The starting design is an 84-residue minibinder, modelled with its second and third helices lying against a DUF7673 domain-containing protein from Pseudomonadota. All structures and outcomes here come from computation, so they are plausible predictions that no experiment has checked.

Target sequence: MQPQRRPLIRALAFDEVGAAIGRLVDVASSDTGQAARVADFLLAWWNGDDNGHFPILHLSNCDAIISEDMLIVMAWLAQEPAIYPDAWGYRDAMVDLVGRWRLR

Starting binder sequence: GELRRLRRAFARLARRVRRLLPRLSPAERSEARYFIRSNERSIRGHARDAAEGTARRFIRNQDKKSIRNMVHYARVLIERALAQ

The predicted pose of the binder on its target:
Amino acid sequence: MQPQRRPLIRALAFDEVGAAIGRLVDVASSDTGQAARVADFLLAWWNGDDNGHFPILHLSNCDAIISEDMLIVMAWLAQEPAIYPDAWGYRDAMVDLVGRWRLR
Amino acid sequence: GELRRLRRAFARLARRVRRLLPRLSPAERSEARYFIRSNERSIRGHARDAAEGTARRFIRNQDKKSIRNMVHYARVLIERALAQ
Repeated sequence: MQPQRRPLIRALAFDEVGAAIGRLVDVASSDTGQAARVADFLLAWWNGDDNGHFPILHLSNCDAIISEDMLIVMAWLAQEPAIYPDAWGYRDAMVDLVGRWRLR
Repeated sequence: GELRRLRRAFARLARRVRRLLPRLSPAERSEARYFIRSNERSIRGHARDAAEGTARRFIRNQDKKSIRNMVHYARVLIERALAQ
């Protein structure tokens, strides 16, 4: 029997992911210099074809605690059926982010 | 239209999830309740924009995608509860 590899992806509670999304939305709605990069993440998740994509290297250009919240979202998406921030109640926040960052 | 049918489908499944809550563990019940309340909040946003005529076409298309996925996940929760 081979030794088990320790997985990096862990079980996540639905409300834990919701809290991570909320913190990301707060950053994306702020005046901080990384707000645009966080908005790119959230909007690429919501609909990358319409809202643009998220370059992976943006993870290196955000504060570590913010990048950790992105990783929490990605870990959920790697383990569960694909759903959107709307499922955590953030639909209106996402509509606001489109208006703020995509000018359409 | 499709968006109204999807909202109705989610409402039916949400009622079913609520009836099945006693089959779930306390932690699972808490998460299922959170899921239902959170989706109802987003659905009020969809419904408000539809009633006011303020949703742009691409937002309406995103609303359909989102509610289809909410409906799918609600079915997954029901299946998990029935398997208890």

The binder's helix 2 runs from target F14 and D15 past A87 and W88 to R91 and D92. Helix 3 covers target W46, V95 and D86 and the loop from E80 to Y84. Each round is compared with the baseline, the best design so far.

What happens to affinity when E31->K and S42->Y enter the binder's helix 2? Predicted affinity falls. Binder E31 rests on target F14 and hydrogen-bonds to its backbone, whereas lysine turns to target W76 and E80. Tyrosine at 42 lies against target D86 and R91 but loses serine's backbone hydrogen bonds to them. Either loss could matter, and neither swap is kept.

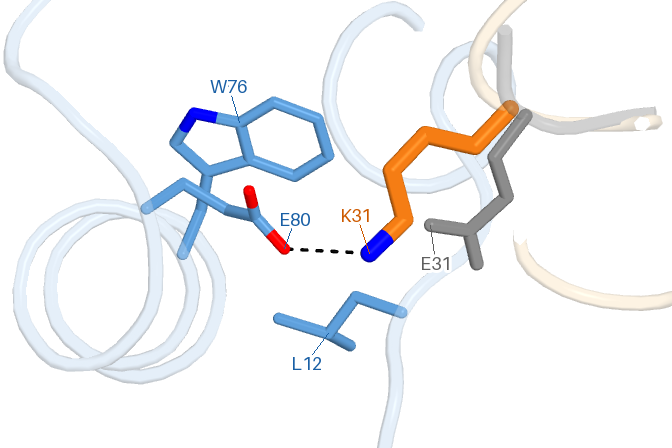
E31->K near target L12, W76 and E80, with the old binder laid onto the new pose, the old side chain gray, the new one orange and target residues blue. In every panel, a dashed line is a polar contact in that particular model; the discussion ignores those that don't recur across predictions.

Is the binder worse than the baseline after D49->Y? Yes, it is predicted to bind far worse. This helix 2 aspartate forms a salt bridge with target R91, which neutral tyrosine cannot replace. The variant has no reliable placement, so the lost charge pair is only a likely cause.

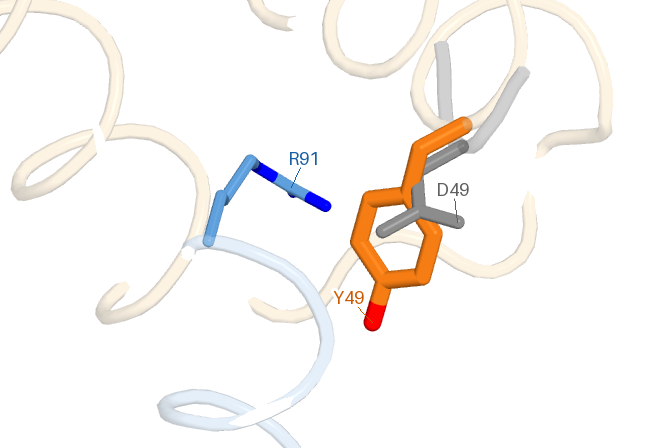
Binder D49->Y beside target R91.

How do G45->R in helix 2 and Q62->Y in helix 3 alter the interaction? The modelled interaction is diminished. In the baseline, the glycine's backbone hydrogen-bonds to target R91, and the glutamine bonds to target N47 and the W46 backbone. Both swaps add bulk, but the new pose is too uncertain to explain the decline.

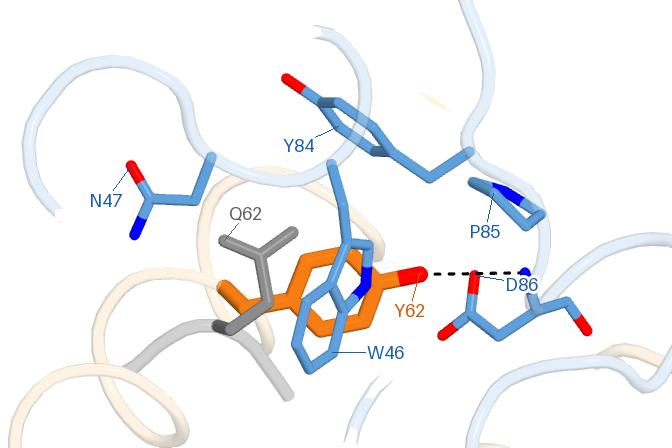
Q62->Y among target W46, N47, Y84, P85 and D86.

How would D63->L change the binder's engagement with the target? It is expected to weaken it. On helix 3, D63 sits near the like charge of target D86 but pairs with target R91. Leucine finds no lasting contact, and binder R48 also loses its salt bridge to target D92. The attraction apparently outweighs the repulsion, and aspartate stays.

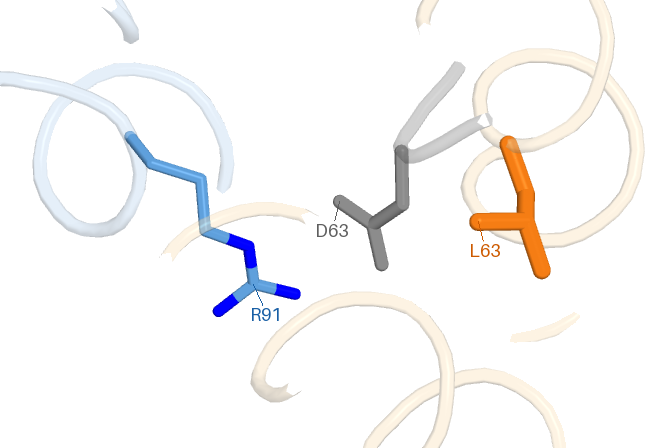
D63->L beside target R91.

Does the binder bind better with Y34->S? Yes, far better in the prediction. Tyrosine on helix 2 leans against target F14 and D15, while serine keeps the F14 contact and hydrogen-bonds to D15. The shorter side chain probably places its hydroxyl where the carboxylate can use it. This variant becomes the baseline.

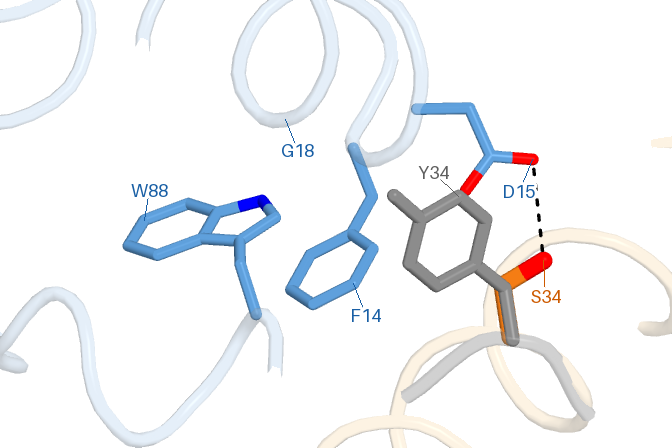
Y34->S with target F14, D15, G18 and W88.

What happens to affinity with Q62->Y and S66->V, both in helix 3? Computed affinity falls sharply. Tyrosine hydrogen-bonds to target W46 and D86 in place of glutamine's bonds to the W46 backbone and N47. Valine touches target Y84 and D86 but cannot supply serine's hydrogen bond to D86. Binder S34 also lets go of target F14 and D15, suggesting that the disturbance spreads across the interface. The pair is dropped.

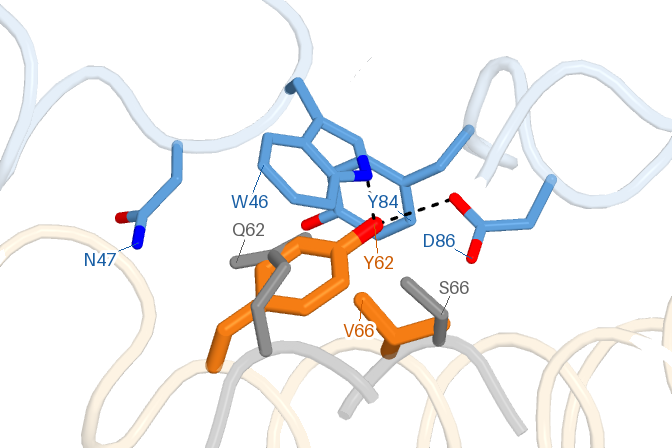
Q62->Y and S66->V with target W46, N47, Y84 and D86.

Is the binder worse after I59->W and M70->H in helix 3? Yes, predicted binding is far worse. Tryptophan keeps isoleucine's contacts with target W46 and V95 and adds V98. Histidine retains methionine's contact with target D86, adds I83 and A87, and bonds to the Y84 backbone. Elsewhere, binder R41 loses its bond to the target W88 backbone and binder N69 leaves target I83. The rings may disturb the fit, though the contacts do not clearly explain so large a drop.

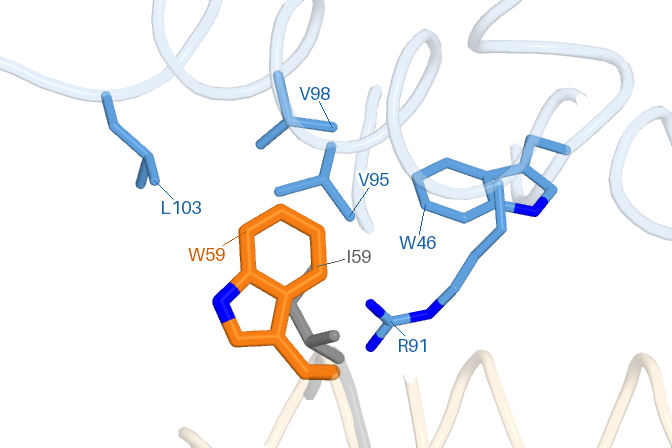
I59->W among target W46, R91, V95, V98 and L103.

How does F58->Y alter the interaction? It leaves the modelled interaction essentially unaltered. Phenylalanine, early in helix 3, touches target V98 and R104, while tyrosine keeps only V98. The added hydroxyl finds no target partner, and the baseline stands.

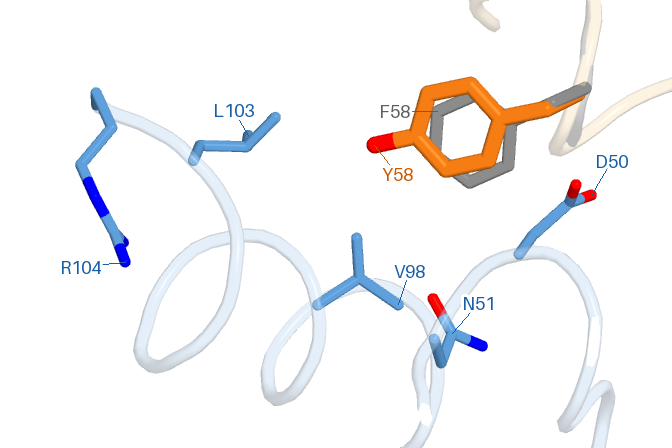
F58->Y near target D50, N51, V98, L103 and R104.

How would F58->R with S66->E change engagement? The pair greatly weakens predicted engagement. It replaces the ring against target V98 and R104 and the hydroxyl bonded to target D86. Glutamate might be repelled by D86, but the pose is unreliable and neither swap can be blamed alone.

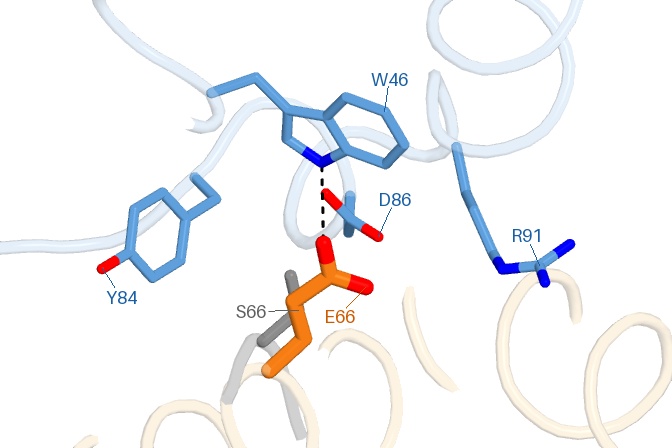
S66->E with target W46, Y84, D86 and R91.

Does the binder bind better with S38->G and N69->A? Yes, it is predicted to. On helix 2, glycine gives up serine's contact with target W88 but keeps the backbone hydrogen bond to G89. On helix 3, alanine stays against target I83 and Y84 without asparagine's bond to the A82 backbone. Binder F35 now reaches target A87, so smaller residues may let the helices settle more snugly. Both swaps carry forward.

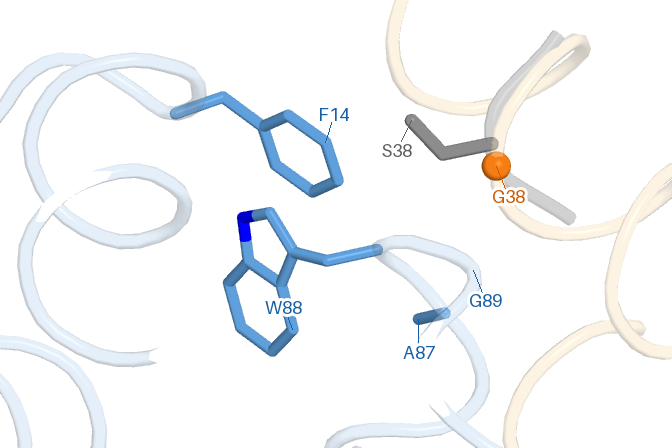
S38->G beside target F14, A87, W88 and G89.

What happens to affinity when F58->N is introduced? Predicted affinity holds steady. Asparagine trades the ring's contacts with target V98 and R104 for target D50. Binder R56 gains contact with target L103, while binder Y73 loses its hydrogen bond to target E80. The ring seems dispensable, but the swap is not kept.

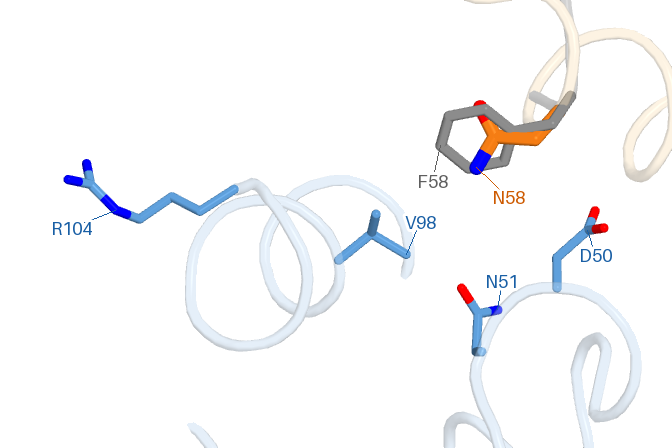
F58->N near target D50, N51, V98 and R104.

Is the binder worse than the baseline after N39->S and F58->E? No, it is computed to bind better. Serine on helix 2 preserves the backbone-to-backbone bond with target A87 and sheds asparagine's other contacts there. Glutamate leaves target V98 and R104 for D50, an acidic neighbour that offers no obvious reason for a gain. The binder's G45 backbone picks up a bond to target R91, and binder R56 meets target L103, which may help. The swaps join the baseline together, their separate effects unknown.

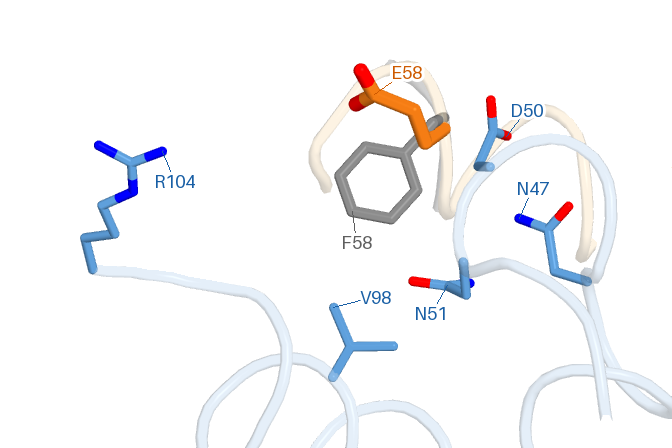
F58->E near target N47, D50, N51, V98 and R104.

How do S42->Y and R80->E alter the interaction? The predicted interaction is greatly diminished. Tyrosine again forfeits serine's hydrogen bonds at target D86 and R91, and binder G38 and S39 lose their backbone bonds to target G89 and A87. Its bulk may be holding helix 2 away. On helix 3, binder position 80 exchanges a salt bridge with target E80 for one with target R6. Neither swap is kept.

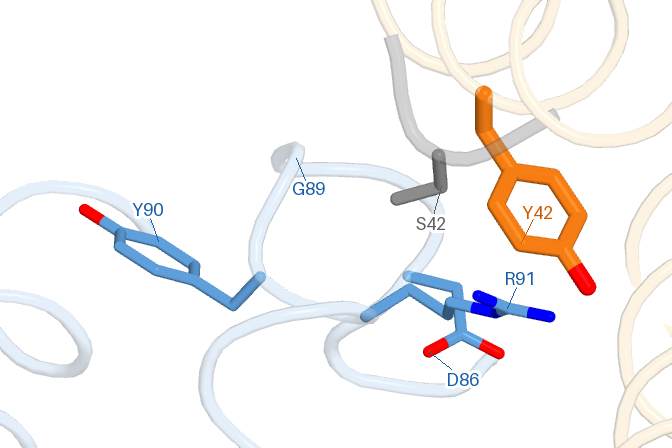
S42->Y among target D86, G89, Y90 and R91.

How would E31->F with Q62->Y change engagement? It weakens modelled engagement. Phenylalanine keeps glutamate's contact with target F14 and adds W76. Tyrosine stays on target W46 and N47 and reaches D50 and N51, but gives up the bond to the W46 backbone. Binder K65 also loses its salt bridge to target D49. The extra aromatic contact apparently fails to repay these polar losses.

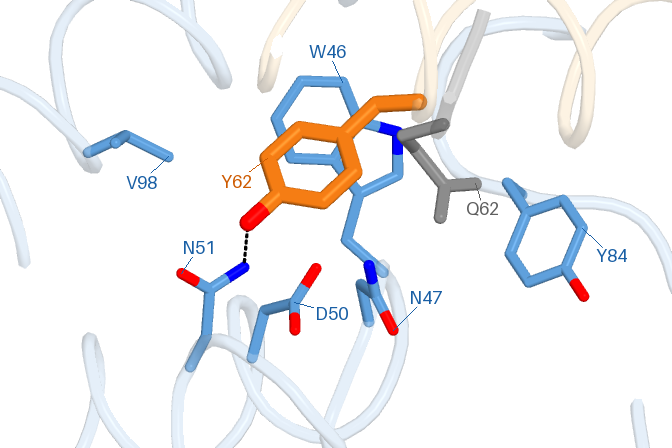
Q62->Y with target W46, N47, D50, N51, Y84 and V98.

Does the binder bind better with G45->R and S66->A? No, predicted binding is about the same. Arginine forms a salt bridge with target D92 in place of glycine's backbone bond to R91. Alanine touches target Y84 and D86 without serine's hydrogen bond. The swaps may each be harmless or may offset one another, and the baseline stays.

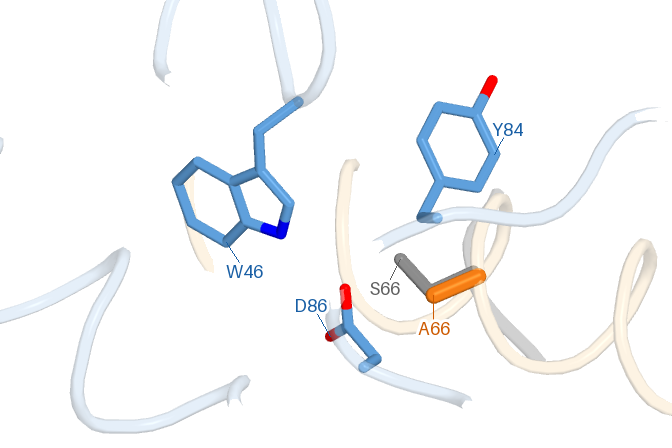
S66->A beside target W46, Y84 and D86.

What happens to affinity with R80->E alone? Computed affinity holds steady, although the salt bridge to target E80 disappears and the new glutamate has no stable partner. That bridge seems to contribute little, which points to S42->Y as the main cause of the large drop when the two were combined. Arginine remains.

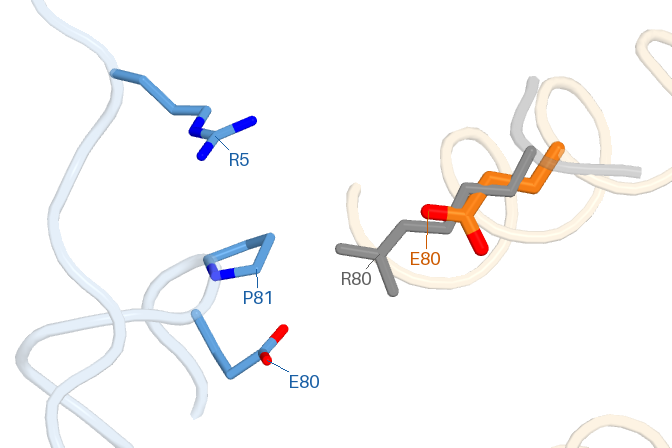
Binder R80->E near target R5, E80 and P81.

The best design of the series carries Y34->S, S38->G, N39->S, F58->E and N69->A. It is predicted to bind far better than the start, with a confidently modelled interface.

Final binder sequence: GELRRLRRAFARLARRVRRLLPRLSPAERSEARSFIRGSERSIRGHARDAAEGTARREIRNQDKKSIRAMVHYARVLIERALAQ

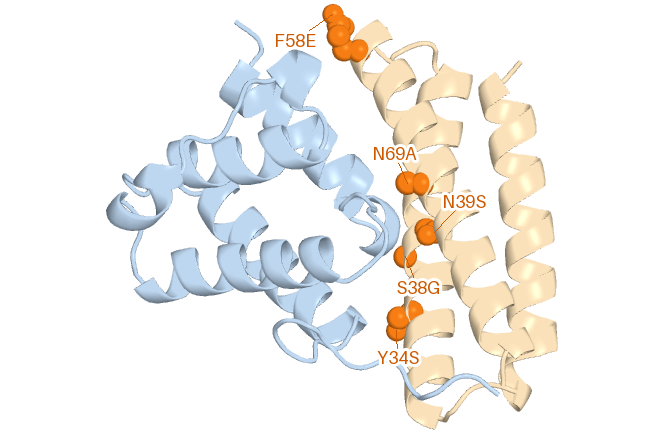
The whole final complex, with the target pale blue, the binder pale orange and side chains that differ from the start as orange spheres.

Against this target, the predictions favor small residues along the middle of binder helix 2. Serine at 34, bonded to target D15, is the clearest case. Glycine at 38 and serine at 39, each favored only alongside another swap, keep backbone bonds to target G89 and A87, and serine at 42 fits against target D86 and R91. Aspartates at binder 49 and 63 are preferred as partners for target R91.

On helix 3, the favored design keeps isoleucine at 59 and glutamine at 62 against target W46, a small residue at 66 and methionine at 70 against target D86, and alanine at 69 against target I83 and Y84. Binder positions 58 and 80 are more forgiving. The predictions argue against tyrosine at 34 or 42 and against removing the acids beside target R91. They also suggest caution with tyrosine at 62, valine or glutamate at 66, and tryptophan at 59 with histidine at 70, though that evidence comes only from paired swaps.